The target is an ASCH domain-containing protein from the Streptomycetaceae. Its binding site consists mostly of loops, with small contributions from helix and strand, and mixes aromatic side chains with polar groups.

Target sequence: MKALTVRQPWAGAIAHQTKCVENRSWKLPTKHEGARILIHAGAQPDRHAQVYGDHLDVYSAVVAVATIAGCHFDNGNQVCCSYWAQPNLYHWELADVVTLPEPVPAKGALGFWTPAEDLLAAVEQQLQAVTR

The binder is a nanobody (VHH), which starts as: QVQLQESGGGLVQPGGSLRLSCAASGFTLTDGAMNWVRQAPGEGREWVSSIIIEVGIIYYADSVKGRFTIARDNVKNTLYLLMDSLKSDDTAVYYCARSRYFPPPSLDYLDSWGQGTQVTVSS

The two are predicted to dock like this:
């Protein structure tokens, strides 16, 4: 299982606010299509966003697990995804988001990165407690 | 059939404060991304602020950061712009507008514009 680092407040929006798209300048590699991933809130926020909601100011931690269900390019000419989307970027479509009751501290990395075994164990324990 | 109506503009002295209102109809403010935009005399339109009301994420232009506060009243379906420490270069017609993207990457992605309200900052 891989992890993907997302800056706040966007990681929190995925976990708590039904943000179903991740905006990336690069196409989703085909091998990751349909993959279940950890959503990791990065150490650095989006400095241009001002945040006043709960859960949007958690850093350096895994906040959710999601499935990357697909990828498409938005050329800006038609309705696409939601207002969470940005035009002229690849939209990685997120589905089956499961929010962790407690964020799990972790350092992030660029791109898809491999979580340490103790991080995966801590996350999986929380997923069992949520019970689908 | 989204309609937006700005109000609350007026004449104010430098350093003064003003609250603008944007009343929405045909659209619930919590269903989208909302924006304040201004146009100074002889200038193009300048984006001021964006909000997703349900989520509590806000962007401000650097020129207004720390002085302006975007707010809402969901019962009245009304968006506000609270303007403090006003300067002469804040003189403009202020518009509210809906956008499909948050934040909008350019003003071309704004739709459903109001008619505007004049703010004049002058001694």
């Amino acid at each position: 299982m891989k992890a993907l680092t997302v800056r706040q407040p966007w990681a929190g929006a995925i976990a708590h606010q039904t943000k179903c798209v991740e905006n990336r300048s690069w196409k989703l590699p085909t091998k990751h299509e349909g993959a279940r991933i950890l959503i990791h809130a990065g150490a650095q926020p989006d400095r241009h966003a001002q945040v006043y909601g709960d859960h949007l100011d958690v850093y350096s931690a895994v906040v959710a697990v999601a499935t990357i269900a697909g990828c498409h390019f938005d050329n800006g000419n038609q309705v696409c995804c939601s207002y969470w989307a940005q035009p002229n970027l690849y939209h990685w479509e997120l589905a089956d988001v499961v929010t962790l009751p407690e964020p799990v501290p972790a350092k992030g990395a660029l791109g898809f990165w491999t979580p340490a075994e103790d991080l995966l164990a801590a996350v999986e324990q929380q997923l069992q407690a949520v019970t689908r | 059939q989204v309609q937006l109506q700005e109000s609350g503009g007026g004449l104010v002295q430098p350093g003064g404060s003003l609250r603008l209102s944007c009343a929405a109809s045909g659209f619930t403010l919590t269903d989208g991304a909302m924006n304040w935009v201004r146009q100074a005399p002889g200038e193009g339109r300048e984006w001021v602020s964006s909000i997703i009301i349900e989520v509590g994420i806000i962007y401000y232009a650097d020129s207004v950061k720390g002085r302006f506060t975007i707010a809402r009243d969901n019962v009245k379906n009304t968006l506000y712009l609270l303007m403090d420490s006003l300067k002469s270069d804040d003189t403009a017609v202020y518009y509210c507008a809906r956008s499909r993207y948050f934040p909008p990457p350019s003003l071309d992605y704004l739709d459903s514009w109001g008619q505007g309200t004049q703010v004049t900052v002058s001694s």

All structures and binding outcomes described here are computed, and none is measured. Residues are numbered sequentially along each chain, not by an antibody scheme.

At the outset, the nanobody's CDR2 pairs its backbone with target Q50 and Y52, while its I52, V55, I57 and Y59 cover a surface that includes target W10, Y83 and W84. CDR3 meets target W10 and the stretch from D74 to P87. Each step mutates the incumbent, the best design so far, and is compared with it.

The first step combines R100K and Y101P in CDR3, and predicted affinity is lower. In the incumbent, R100 hydrogen-bonds to the backbone of target Q78 and rests on V79, while binder Y101 bonds to target D74 and lies across A85, Q86 and P87. Lysine keeps the charge of arginine, but proline offers neither the aromatic ring nor the hydroxyl of tyrosine. The variant cannot be placed reliably, and this step does not separate the two mutations.

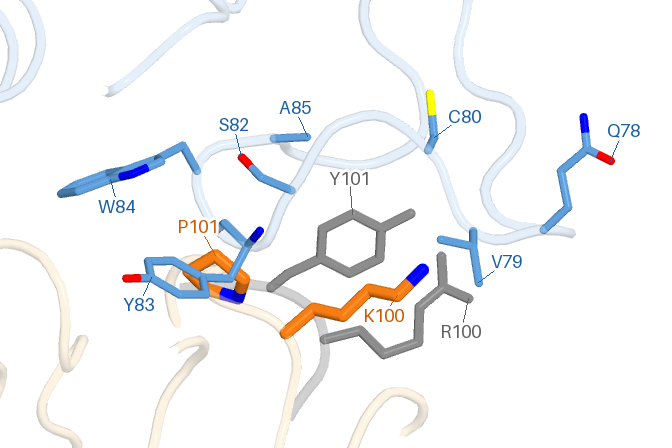
R100K and Y101P are overlaid on the earlier pose near target Q78, V79 and A85, with old side chains gray, new ones orange and target residues blue. In every panel, a dashed line is a polar contact in that particular model; the text follows the consensus of the predictions, so the two can differ.

Y101T, made alone, also has a negative predicted effect. Threonine retains a hydroxyl, but is probably too short to reach target D74 or cover A85 through P87. This is an inference from the old contacts, since the new ones are uncertain.

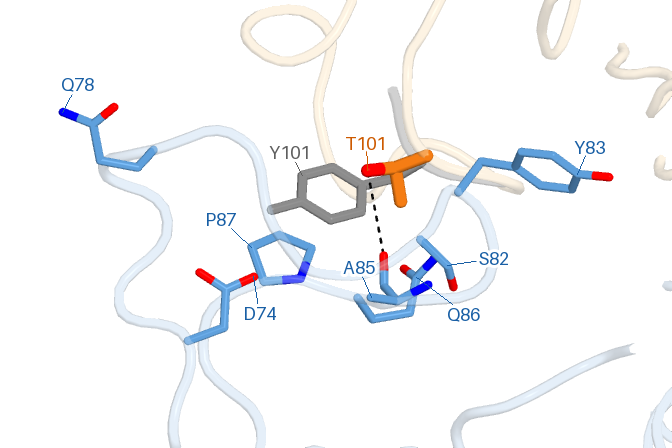
Y101T is shown with target D74, A85, Q86 and P87.

Pairing I51W with Y101F lowers predicted affinity. Binder I51 only grazes target Y52, and tryptophan adds considerable bulk to CDR2. Phenylalanine preserves the ring at position 101 but cannot hydrogen-bond to target D74. No trustworthy arrangement emerges, and either mutation could be responsible.

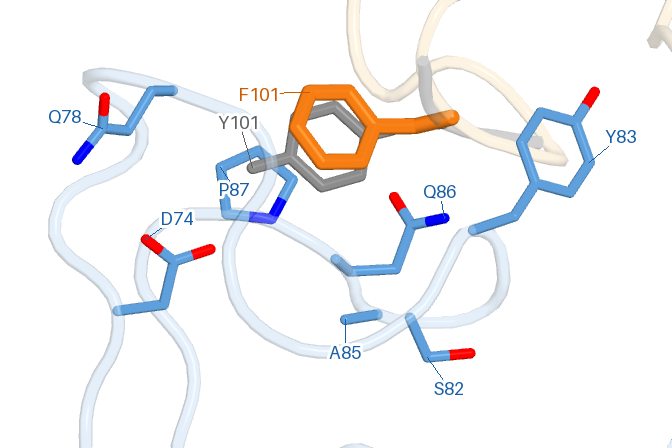
Y101F appears beside target D74, A85, Q86 and P87.

With F102Y, the predicted effect is negative. Binder F102 sets its ring against target W10, while its backbone bonds to target Y83 and Q86. The variant's position is unresolved, but an added hydroxyl may be costly here, because a polar group enclosed in an interface needs both room and a partner.

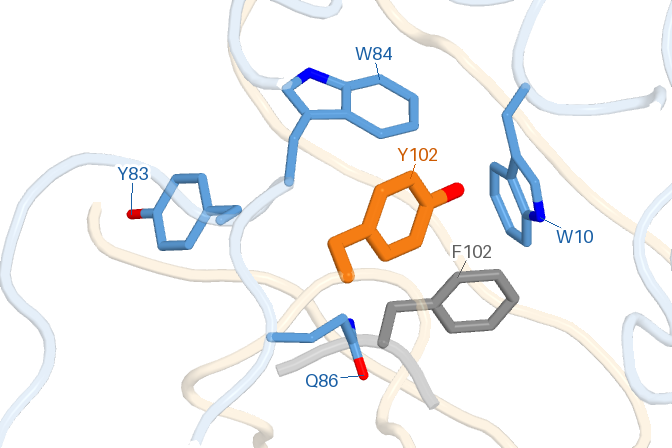
F102Y is drawn among target W10, Y83, W84 and Q86.

Further along CDR3, P105Y gives lower predicted affinity. The original proline sits against target P87 and restricts the nanobody's backbone. Tyrosine removes that restraint and needs more space, which may disturb the loop, although the model is too uncertain to show this.

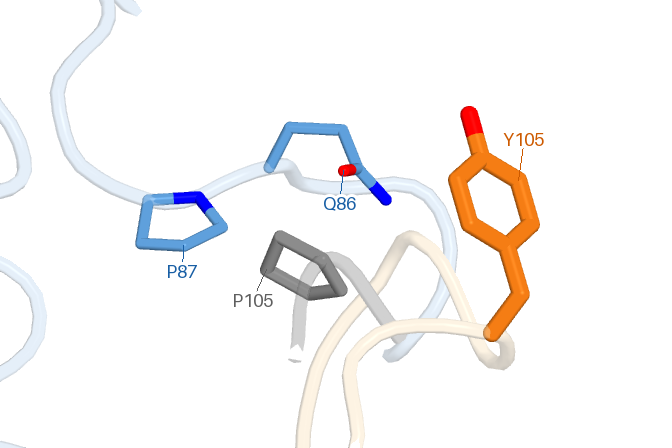
P105Y is overlaid on the earlier pose beside target Q86 and P87.

Predicted affinity is lower for Y109L as well. Binder Y109 also leans on target P87, and aromatic faces are common partners for proline rings. Leucine may be a poor substitute for that flat surface, but its contacts cannot be assigned with confidence.

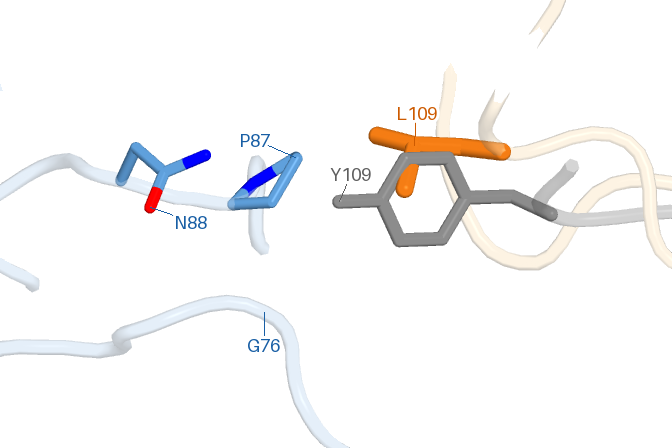
Y109L is shown with target G76, P87 and N88.

In CDR1, A33I leaves predicted affinity essentially unchanged. Alanine scarcely reaches target Y83, whereas isoleucine packs against it. Elsewhere, binder Y60 and D62 gain hydrogen bonds to target H48, and binder K65 gains one to the backbone of target R47, while binder V55 loses contact with target W84. The added contacts bring no net benefit, so the starting design remains the incumbent.

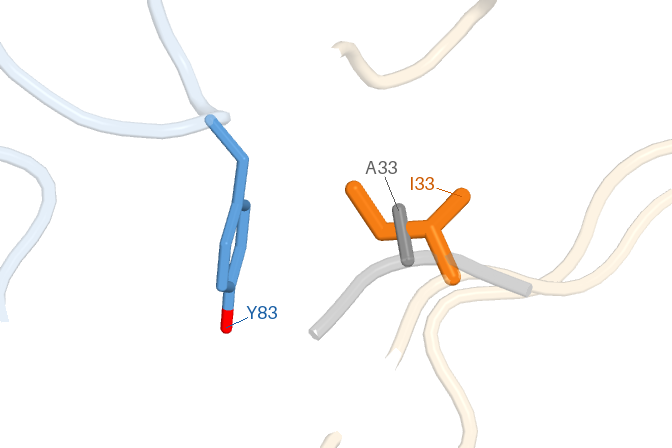
A33I is drawn next to target Y83.

P105Q has a negative predicted effect. A flexible, polar side chain replaces the compact ring that meets target P87, and no dependable complex results. Since glutamine and tyrosine both fare worse, the shape or backbone restraint of proline probably matters.

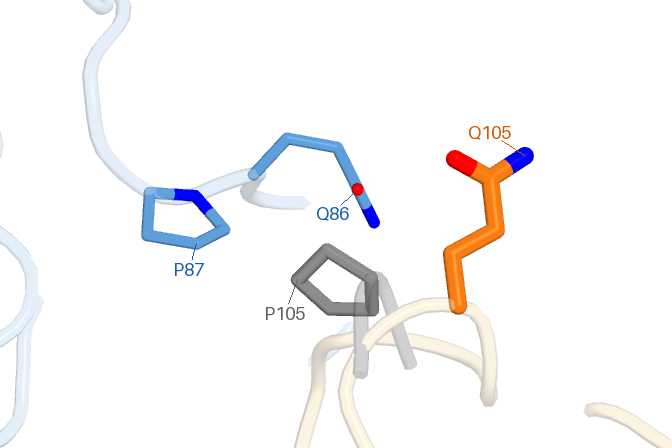
P105Q is superimposed on the earlier pose near target Q86 and P87.

The mutation F102K lowers predicted affinity. It puts a charged, flexible chain in place of the ring that meets target W10, and the binding geometry becomes uncertain. Together with F102Y, this suggests that the spot prefers a wholly nonpolar side chain.

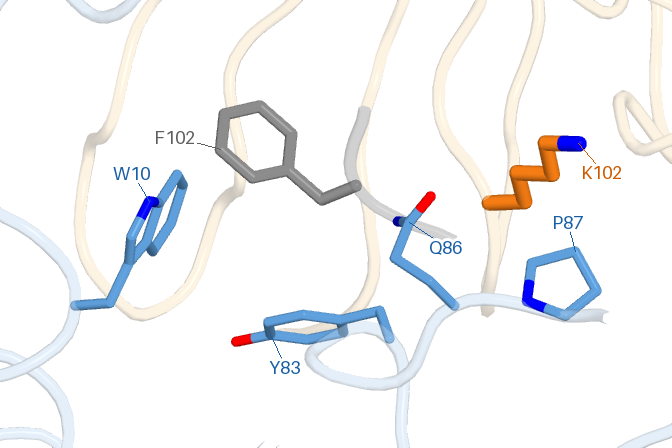
F102K is overlaid on the earlier pose among target W10, Y83, Q86 and P87.

When Y101P is made by itself, predicted affinity is again lower. Proline cannot reproduce the tyrosine's bond to target D74 and may bend CDR3, though the variant has no reliable placement. This mutation is thus unfavorable without R100K, whose own effect remains unknown.

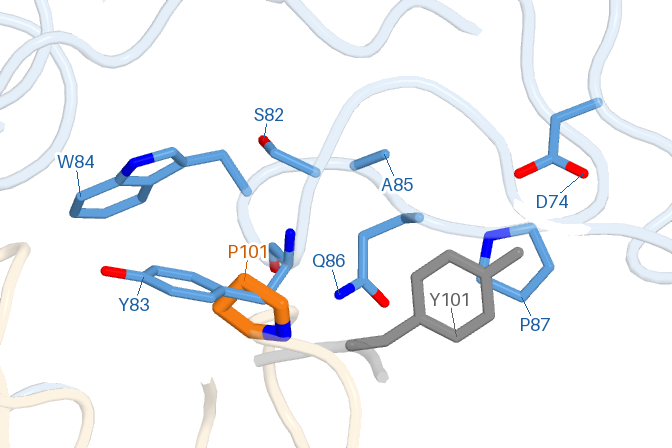
Y101P is superimposed on the earlier pose with target D74, A85, Q86 and P87.

For G32S in CDR1, the predicted effect is positive. Serine, like the glycine before it, only brushes target Y83, but neighboring binder A33 now settles against that ring. The benefit may be indirect, with serine narrowing the conformations open to the loop. This variant becomes the incumbent.

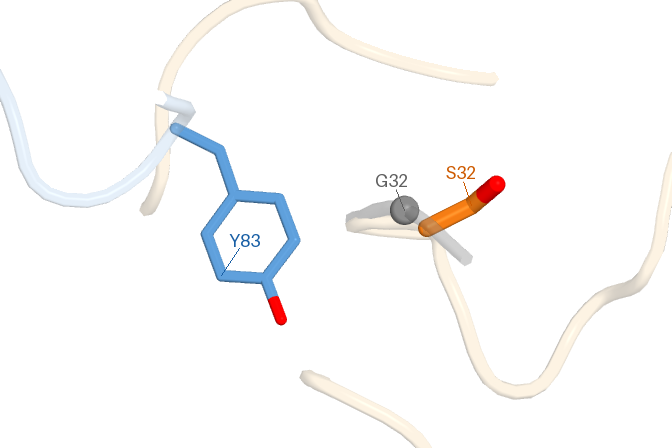
G32S is shown beside target Y83.

Next come I52L and V55A in CDR2, and predicted affinity is higher. Both positions keep their partners: binder L52 lies on target Y83 and W84, and binder A55 on target Q17 and W84. The new contacts involve the nearby backbone, where binder I53 gains a hydrogen bond to target Y52 and binder G56 gains one to the backbone of target G53. Removing two β-branched side chains may let the loop seat more closely, but neither mutation can be credited alone. Both are carried forward with G32S.

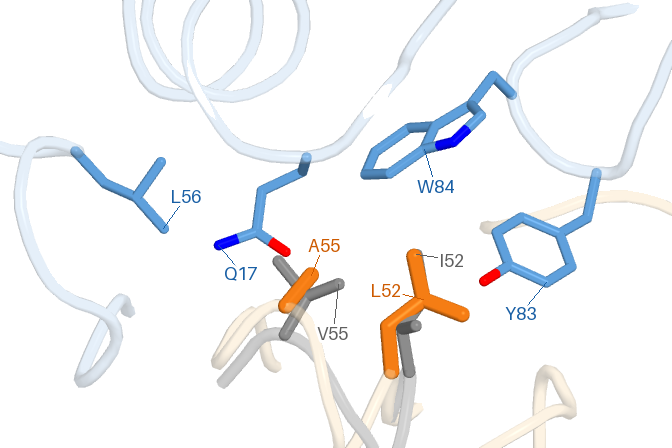
I52L and V55A are drawn with target Q17, L56, Y83 and W84.

Combining R100D and Y109R makes predicted affinity far lower. In this incumbent, R100 only skims target G76, V79, S82 and Y83, while binder Y109 rests on target G76 and P87. The new aspartate packs against target V79, and the new arginine trades the tyrosine's packing for a hydrogen bond to the backbone of target G76. A carboxylate beside a nonpolar side chain may be costly, as may uncovering target P87, which would agree with Y109L. The two effects are not separated, and neither mutation is kept.

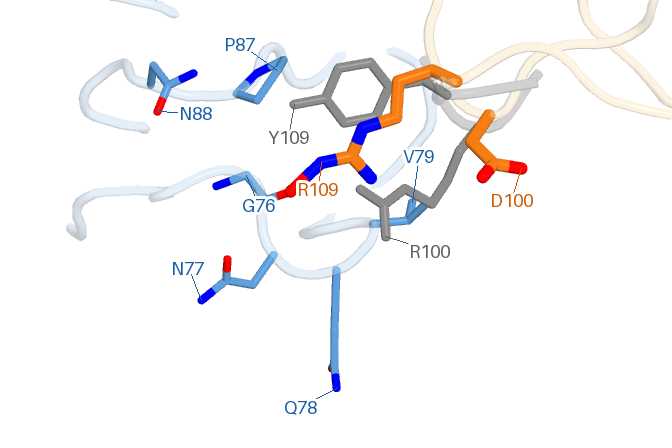
R100D and Y109R appear with target G76, V79 and P87.

The predicted effect of I58L together with Y101I is negative. Binder L58 keeps the backbone bond to target Q50 and the contact with Y52, and adds packing against Q50. Binder I101 touches target V79, giving up the tyrosine's contacts with D74 and A85 through P87. The recently gained CDR2 backbone bonds disappear, as does the contact of binder A55 with target W84. New hydrogen bonding from binder Y60 to target H48 and a salt bridge from binder D62 to target R47 apparently do not compensate, and the incumbent stands.

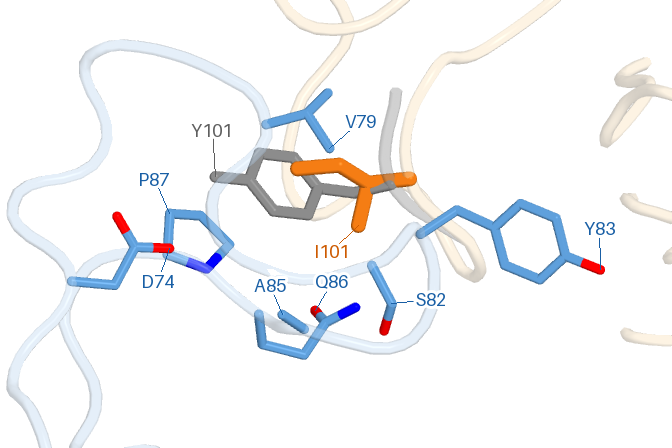
Y101I is shown among target D74, V79, A85, Q86 and P87.

On its own, I58L gives higher predicted affinity and is retained. Leucine preserves the isoleucine's backbone bond to target Q50 and its contact with Y52, and again packs against Q50, perhaps because it branches farther from the backbone. The comparison points to Y101I as the liability in the preceding step, where it masked a useful mutation.

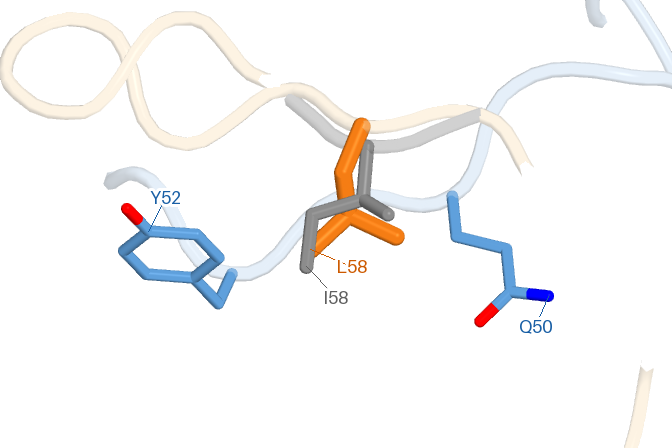
I58L is drawn with target Q50 and Y52.

The best design overall carries G32S, I52L, V55A and I58L. Its predicted affinity is far higher than that of the starting nanobody, and its interface is modelled with moderate confidence.

Final sequence: QVQLQESGGGLVQPGGSLRLSCAASGFTLTDSAMNWVRQAPGEGREWVSSILIEAGILYYADSVKGRFTIARDNVKNTLYLLMDSLKSDDTAVYYCARSRYFPPPSLDYLDSWGQGTQVTVSS

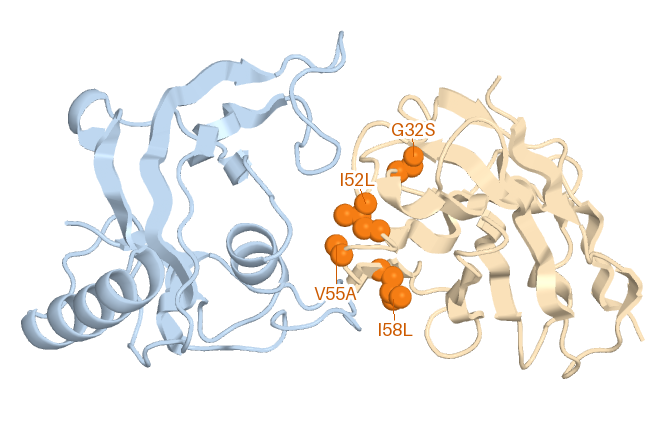
The final complex shows the target in pale blue and the binder in pale orange, with side chains that differ from the start as orange spheres.

The predictions favor a binder whose CDR2 backbone pairs with target Q50, Y52 and G53, supported by well-fitted nonpolar side chains: leucine at 58, and leucine at 52 together with alanine at 55. Binder I57 and Y59 cover target W10 and its surroundings, although no step tests them. In CDR1, near target Y83, serine is preferred to glycine at 32, and alanine suffices at 33.

In CDR3, they favor keeping the rings: tyrosine at 101 to reach target D74 and span A85 through P87, phenylalanine at 102 against target W10, and proline at 105 with tyrosine at 109 around target P87. They argue against shortening binder 101, adding polarity at 102, replacing the proline at 105 or giving up the aromatic face at 109, and most strongly against combining aspartate at 100 with arginine at 109.